# Minibinder mutations against an ArsR family transcriptional regulator

The target was an ArsR family transcriptional regulator from Methanosarcina.

Target sequence: MEGIPTPLLKEIGCLYNSKVLHDRRTKILNVYTNQLKTIKEAEHIYGISSVITEGYADSISEKVKEGVPVELIVPLHIAEELKQSPYAEKLEILKSYSNFQLRYKSEDLKMGLIVTNKCLALSLYKKSGIEYDVTTGLFSSDPKAIEWGERLFGYYKTHSEVKLHGNHAL

Starting binder: NLYLSFIKGLLERETAKIMIKSLLKFPFKNNNGKETKEQIAERTRTIVSFFTDIDEDSEKILREEIAKY

Predicted complex (target, then binder):
Amino acid sequence: MEGIPTPLLKEIGCLYNSKVLHDRRTKILNVYTNQLKTIKEAEHIYGISSVITEGYADSISEKVKEGVPVELIVPLHIAEELKQSPYAEKLEILKSYSNFQLRYKSEDLKMGLIVTNKCLALSLYKKSGIEYDVTTGLFSSDPKAIEWGERLFGYYKTHSEVKLHGNHAL
Amino acid sequence: NLYLSFIKGLLERETAKIMIKSLLKFPFKNNNGKETKEQIAERTRTIVSFFTDIDEDSEKILREEIAKY
């Protein structure tokens, strides 16, 4: 399991109540829509993203402006995309909010993670290992799964470079 | 690269075994007994398949571990 530390793999049983959602012909954005709902309901957000969309950016911006604590970790290529149209303007605004932190890593993260007070949402690369699977996601509201997800985020936070315009030391 | 693919396959099989064992601990410790072995197997299969491919070896491991309970 690339990207998941061995101690967390040994405790994968914390995810036993999880559901695996798939996009369907009649629900072509089922996973994405549930991810946006998870963000919308959050009172704090720990996020890892290997992709960016205007929907993610809009949802995160709204939560930050509401005062919700948001910590994100992205790979360098996403951090560079965030500095360009259409994301640059939002990023400049969010830099002024002390409840927003953005970190990056130089290596590909090969996952998407959203951990809130209510939910864990996890996505991985396809089994080929080449591309991110936007059509499948694991979701849980179980407290054990949420704690497992917080530990996964903490692992990446400890091993990420800090490059934040919103991470002013005060 | 064939050597690296073979080693990766061995590690993935051991990882699948670890995950199956971890997932099976919860259902059989529930005093209410609300899930059948078939329901537990299907849920475990669903979660493991999210992380790795389910092959004949993984399916055999799942059956062997469930039989212990």

All structures were generated by computer, and all effects on binding were predicted from those models rather than measured.

1. Under Phe26Tyr, the predicted affinity moved sharply downward. In the binder's first helix, Phe26 had rested against the target's Gly13, Tyr16 and Lys144. Tyrosine reached Cys14 but lost Lys144, while the binder's Leu23 left target Tyr16 and its Phe51 left target Met1. The added hydroxyl may have fitted poorly and shifted the helix. The starting design remained the running best.

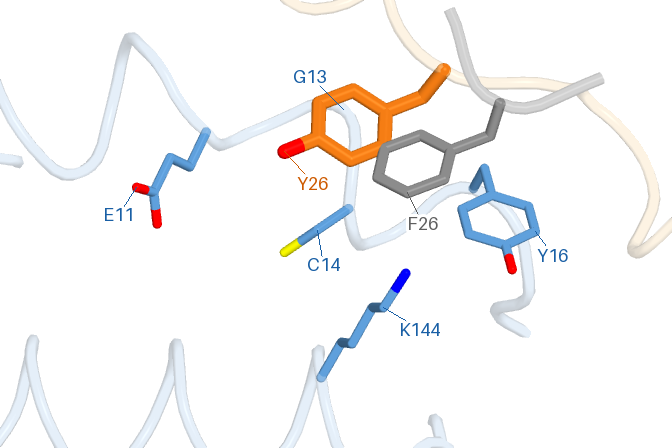
Phe26Tyr near target Gly13, Cys14, Tyr16 and Lys144, with the old side chain gray, the new one orange and target residues blue. Here and below, any dashes link polar atoms that lie close in one sampled model; the discussion ignores those that don't recur across predictions.

2. If Phe51Asp and Asp53His were made together, binding was predicted to be far poorer, and the mutant could not be placed reliably on the target. Phe51, in the binder's second helix, had sat among the target's Met1, Ile4, Ile12, Leu15, Leu122, Leu124 and Leu138, whereas loop residue Asp53 only grazed target Lys127. Burying a charge in such a hydrophobic pocket is costly, so Phe51Asp was the likelier cause, though it was not tested alone.

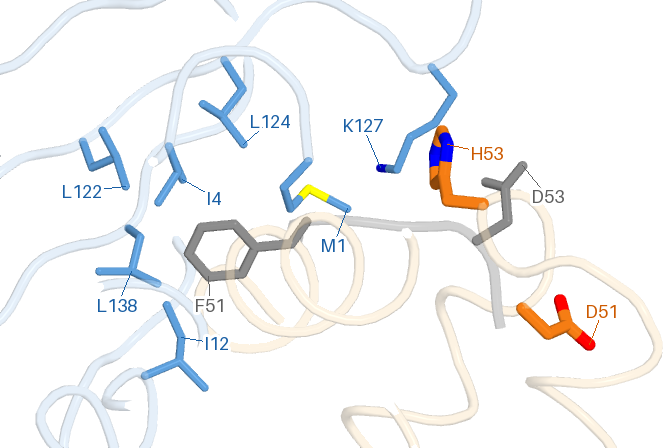
Phe51Asp and Asp53His, laid onto the earlier pose, near target Ile4, Ile12, Leu122, Leu124, Lys127 and Leu138.

3. With Thr15Tyr, the binder appeared in the model to bind more tightly. Thr15, in the first helix, had touched only the target's Met1. Tyrosine kept that contact and extended to target Leu9, which the binder's Ile18 now met as well. The larger ring plausibly covered hydrophobic surface beyond threonine's reach. This mutant became the running best.

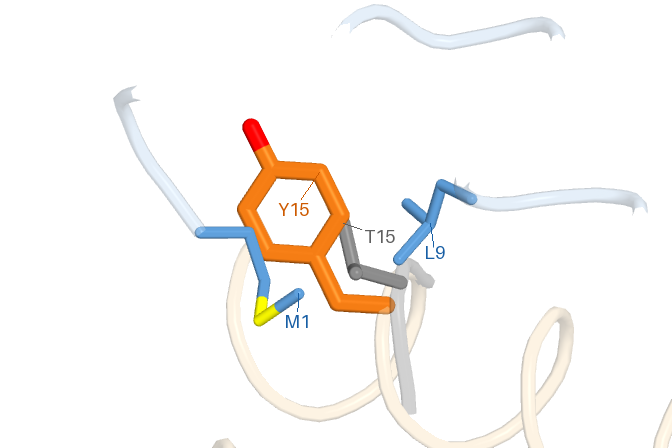
Thr15Tyr beside target Met1 and Leu9.

4. Once Asn31Phe and Glu35Leu were introduced, the design became a much weaker binder by prediction, with no trustworthy bound arrangement. Both positions lay in a binder loop. Asn31 had only brushed the target's Tyr16, but Glu35 had leaned against it and formed a hydrogen bond with it. Leucine cannot replace that bond, which may explain the loss, although the two mutations were not separated.

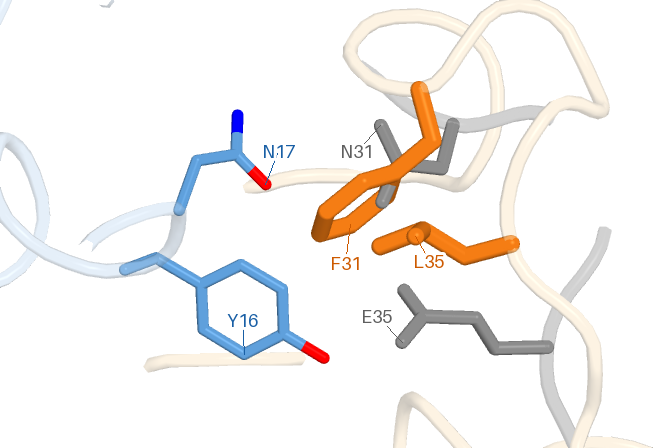
Glu35Leu and Asn31Phe, laid onto the earlier pose, near target Tyr16 and Asn17.

5. Tyr15Phe made predicted binding weaker. Phenylalanine met the same target residues, Met1 and Leu9, and the tyrosine hydroxyl had shown no hydrogen bond to the target, so the local contacts did not explain the result. Farther away, the binder's Glu35 lost its bond to target Tyr16, a possible indirect contribution. Tyr15 was kept.

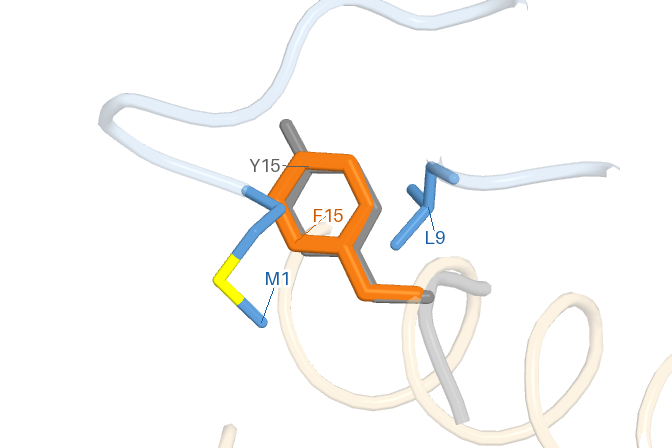
Tyr15Phe beside target Met1 and Leu9.

6. For Pro27Ala together with Asn31Tyr, computed binding improved. Alanine preserved proline's contact with the target's Tyr16, while Tyr31 in the loop found no consistent partner on the target. The binder's Phe26 exchanged target Asn17 for Cys14. Since proline lacks the backbone NH used in helical hydrogen bonding, alanine may have relaxed this part of the first helix, but neither mutation could be credited alone. Both were carried into the new running best.

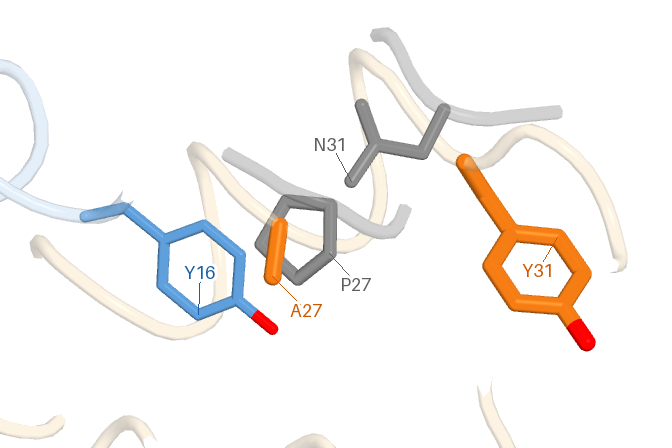
Pro27Ala and Asn31Tyr near target Tyr16.

7. Under Thr52Ile, the predicted affinity hardly moved. Thr52, in the loop after the binder's second helix, had skimmed the target's Lys127, and isoleucine made only glancing contact with Lys127 and Met1. The binder's Phe51 also lost target Leu138. The added hydrocarbon probably buried too little surface to matter, and the mutation was not retained.

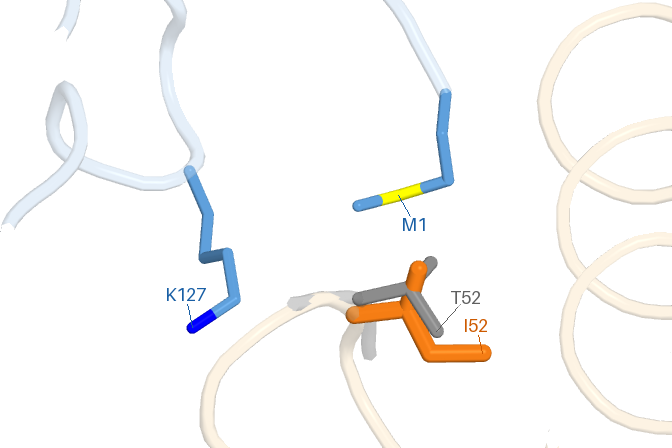
Thr52Ile near target Met1 and Lys127.

8. If Phe50Ile was made, binding was expected to be poorer. From the binder's second helix, Phe50 had spread across a patch of target strands comprising Val20, Leu122, Ser123, Leu124, Thr136, Gly137 and Leu138. Isoleucine held only Val20 and Leu138, and the binder's Ile47 lost target Ser18 and Leu138. Hydrophobicity alone was apparently insufficient, as a short, branched side chain could not cover what the flat ring had.

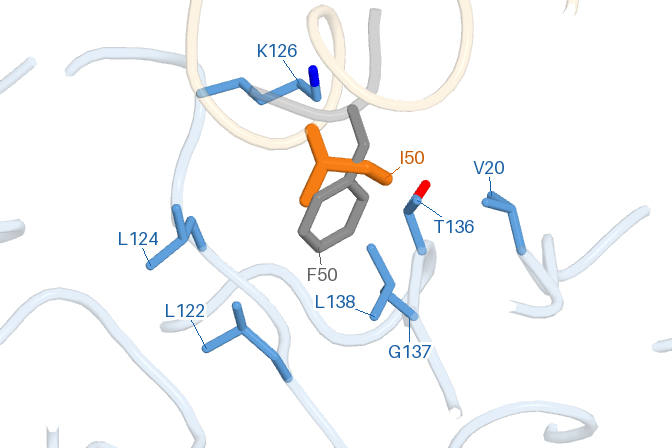
Phe50Ile near target Val20, Leu122, Leu124, Thr136, Gly137 and Leu138.

9. With Arg43Gln and Thr44Val, both in the second helix, the modelled binder appeared to bind about as tightly. Gln43 kept arginine's contact with the target's Tyr16 and added hydrogen bonds to the target backbone at Tyr16 and Ser18. Val44, like threonine, scarcely reached Tyr16. The new bonds may merely have replaced bonds to water, and the running best was unchanged.

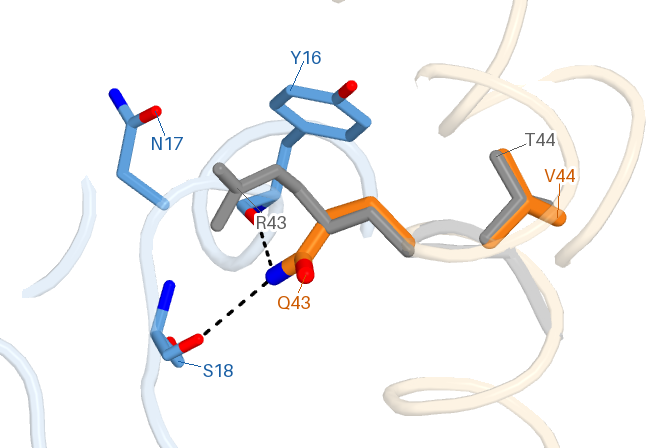
Arg43Gln and Thr44Val near target Tyr16, Asn17 and Ser18.

10. Once Ser22Ile and Thr44Ile were introduced, the design became a weaker binder by prediction. Ser22, in the first helix, had formed hydrogen bonds to the target backbone at Lys10, Ile12 and Gly13. Isoleucine merely leaned on Lys10 and Ile12, and the binder's Ile18 and Leu23 lost contacts too. Position 44 stayed at the fringe of target Tyr16. Trading a small hydroxyl for bulk at position 22 was therefore the more plausible cause, though it was not isolated.

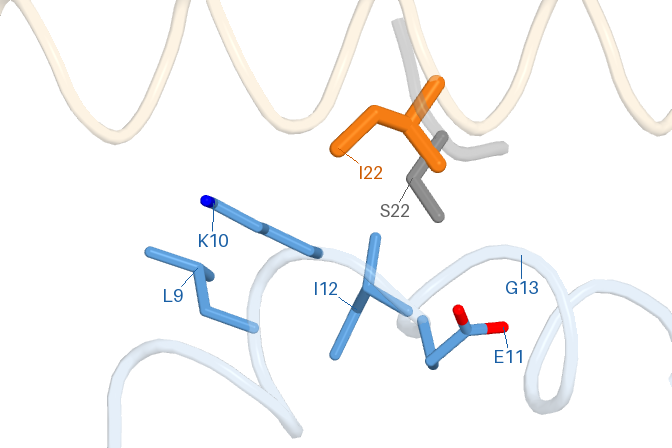
Ser22Ile beside target Lys10, Ile12 and Gly13.

11. Tyr15Trp combined with Leu23Val made computed binding weaker. Tryptophan added the target's Thr6 and Lys10 to Met1 and Leu9, but the binder's Ile18 and Met19 both lost Leu9. Farther along the first helix, Val23 kept target Ile12 and Tyr16 but no longer reached Gly13. The large indole may have crowded its neighbors, or the shorter valine may have left a gap, and this pair could not distinguish the two.

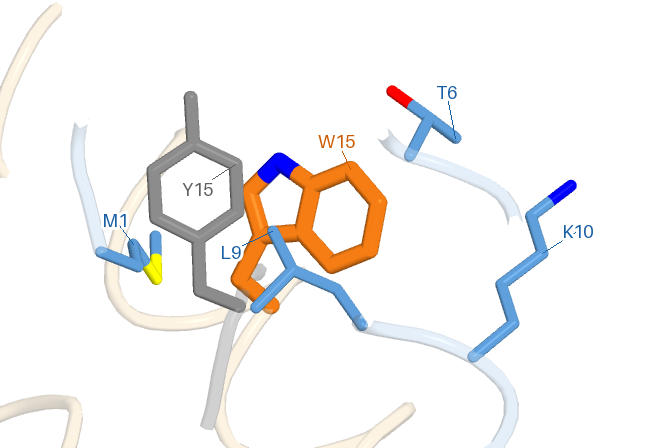
Tyr15Trp near target Met1, Thr6, Leu9 and Lys10.

12. For Met19Trp together with Phe51Tyr, predicted binding worsened. In the binder's first helix, Trp19 kept methionine's contacts with the target's Leu9 and Ile12 and added Met1 and Leu124. Tyr51, however, touched only target Met1, having left the hydrophobic pocket that phenylalanine filled. Its hydroxyl may have been unwelcome there, or the tryptophan may have competed for space.

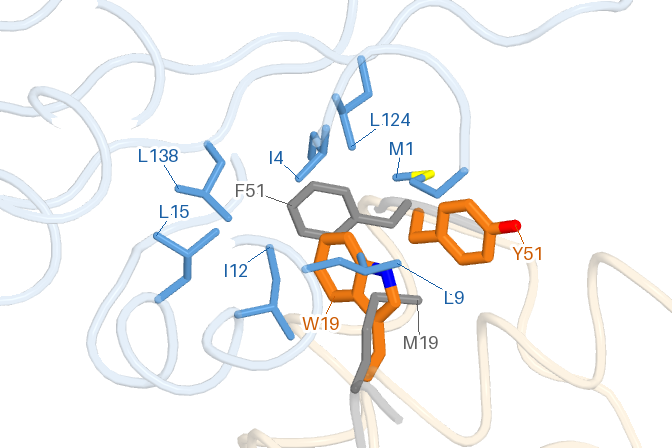
Phe51Tyr and Met19Trp near target Met1, Ile4, Leu9, Ile12, Leu124 and Leu138.

13. Under Thr44Met and Thr46Tyr, both in the second helix, the predicted affinity moved downward. Met44 now rested against the target's Tyr16, and Tyr46 kept threonine's contact with target Val20 while adding a hydrogen bond to its backbone. The binder's Arg43 also gained bonds to the target backbone. Yet binder residues Leu23, Phe26 and Ile47 lost target Ile12, Lys144 and Leu138, respectively. The larger side chains may have won local contacts at the expense of the overall fit.

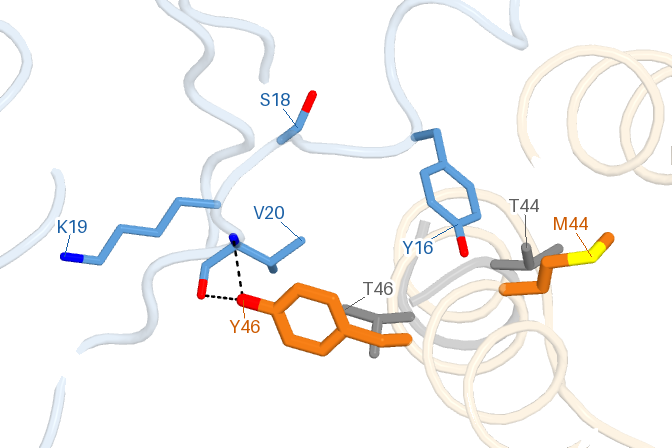
Thr46Tyr and Thr44Met near target Tyr16, Ser18, Lys19 and Val20.

14. If Leu23Asn was made, binding was likely to be poorer, according to the model. The binder's Leu23 had lain against the target's Ile12, Gly13 and Tyr16, and asparagine retained only Tyr16. A polar amide probably suited this largely nonpolar surface badly. Valine here had also lost Gly13 in a mutant predicted to be weaker, suggesting that leucine's shape mattered as well.

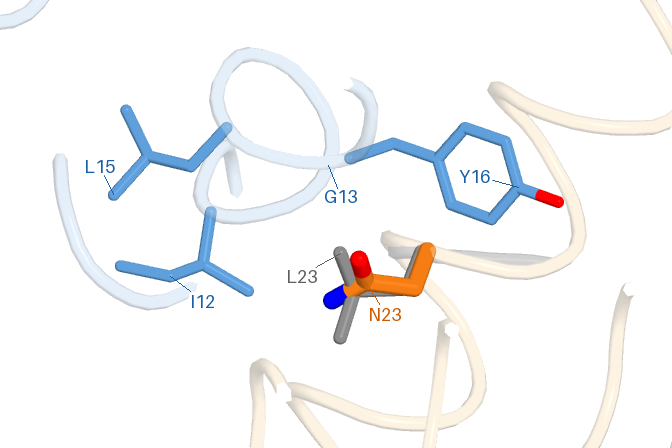
Leu23Asn near target Ile12, Gly13, Leu15 and Tyr16.

15. With Ile54Phe, the modelled binder appeared to bind just as tightly. Neither side chain at this binder loop position made lasting contact with the target. An aromatic ring presumably offered nothing without a surface to cover, and Ile54 stayed.

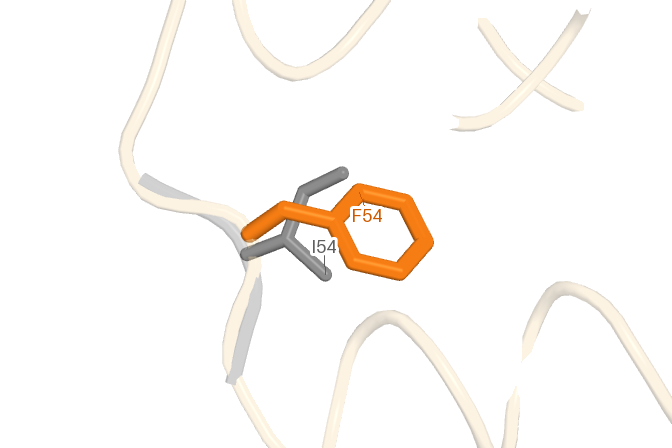
Ile54Phe, with no target residue close enough to be drawn.

16. Once Arg43Gln was introduced alone, the design became neither a tighter nor a weaker binder by prediction. Glutamine again touched the target's Tyr16 and bonded to the backbone of Tyr16 and Ser18. The binder's Tyr31 also reached target Tyr16 and formed a hydrogen bond to Asn17, while its Ile47 lost target Leu138. Arginine's charge thus seemed dispensable, but the extra bonds brought no net gain, and Arg43 was kept.

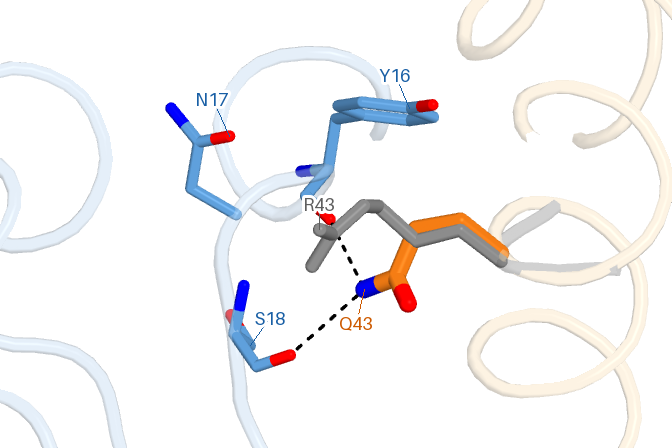
Arg43Gln near target Tyr16, Asn17 and Ser18.

17. Ser5Ala left predicted binding essentially no different. The position lay early in the binder's first helix, and neither residue engaged the target consistently. Alanine generally favors helices, but any such benefit did not show, and the mutation was not adopted.

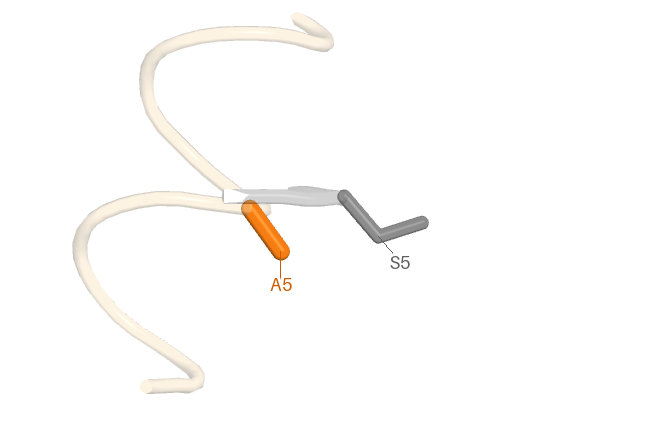
Ser5Ala, with no target residue close enough to be drawn.

18. For Ile66Leu, computed binding held. Both side chains, in the binder's third helix, stayed clear of the target. The binder's Ile47 and Phe51 lost contact with target Leu138, suggesting that this contact could come and go at little cost. The running best kept Ile66.

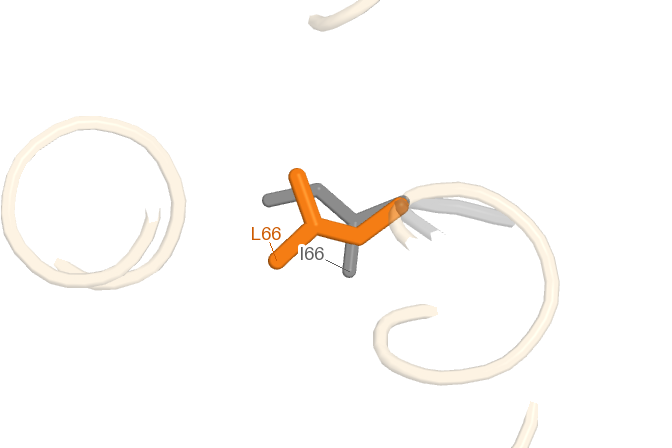
Ile66Leu, with no target residue close enough to be drawn.

19. Under Phe51Tyr alone, the predicted affinity moved far downward. Tyrosine kept the target's Ile4 and Leu124, gained Met1 and Leu9, and formed a hydrogen bond to the Ile4 backbone. However, it gave up Ile12, Leu15, Leu122 and Leu138, and the binder's Ser49 lost its backbone bond to target Lys127. The hydroxyl seemingly drew the ring out of its pocket toward a polar partner. The milder predicted loss in mutant 12 suggested that Trp19 had partly compensated.

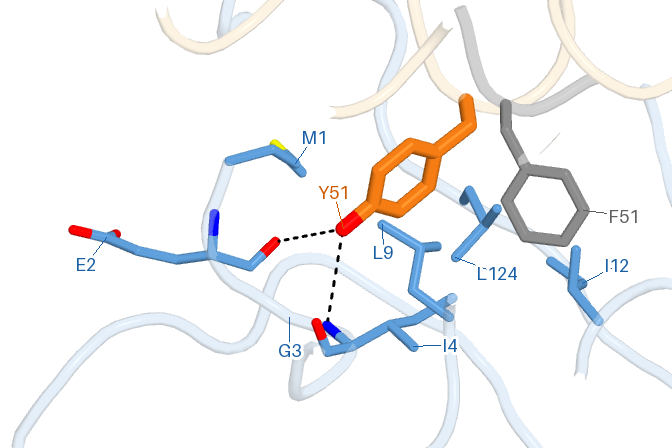
Phe51Tyr near target Met1, Ile4, Leu9, Ile12 and Leu124.

The overall best was mutant 6, which carried Thr15Tyr, Pro27Ala and Asn31Tyr. It was predicted to bind better than the starting design, and its interface was modelled with confidence.

Final binder: NLYLSFIKGLLEREYAKIMIKSLLKFAFKNYNGKETKEQIAERTRTIVSFFTDIDEDSEKILREEIAKY

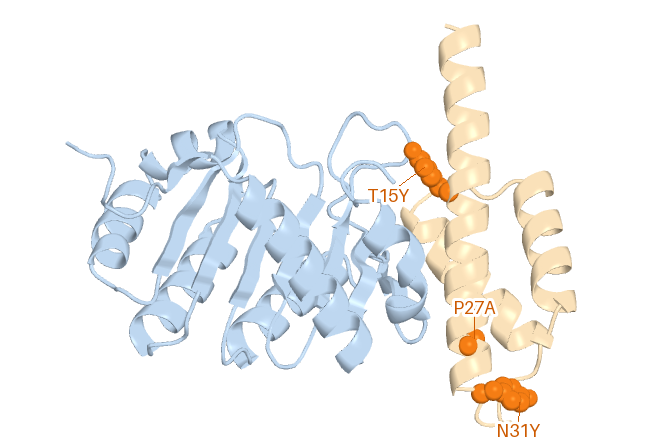
The whole final complex, with the target pale blue, the binder pale orange and the side chains that differ from the start as orange spheres.

For this target, the predictions favored an interface anchored by two phenylalanines in the binder's second helix. Phe51 filled the hydrophobic pocket around target Ile12, Leu15, Leu122 and Leu124, and Phe50 covered the neighboring strands. In the first helix, they favored tyrosine at position 15 against target Met1 and Leu9, leucine at 23 against Ile12, Gly13 and Tyr16, and phenylalanine at 26 reaching Lys144. With less certainty, because the mutations came in pairs, they favored a small hydrogen-bonding serine at 22, a hydrogen-bond partner for target Tyr16 such as Glu35, and the combination of Ala27 with Tyr31.

The predictions argued against adding a hydroxyl at binder position 26 or 51, and probably against a charge at 51. They also disfavored a smaller aliphatic residue at 50, a polar one at 23, phenylalanine in place of Tyr15, and added bulk at 44 and 46 together. Positions 5, 43, 52, 54 and 66 tolerated the mutations tried without predicted gain. Extra contacts, even hydrogen bonds, did not make up for a disturbed hydrophobic fit in these models.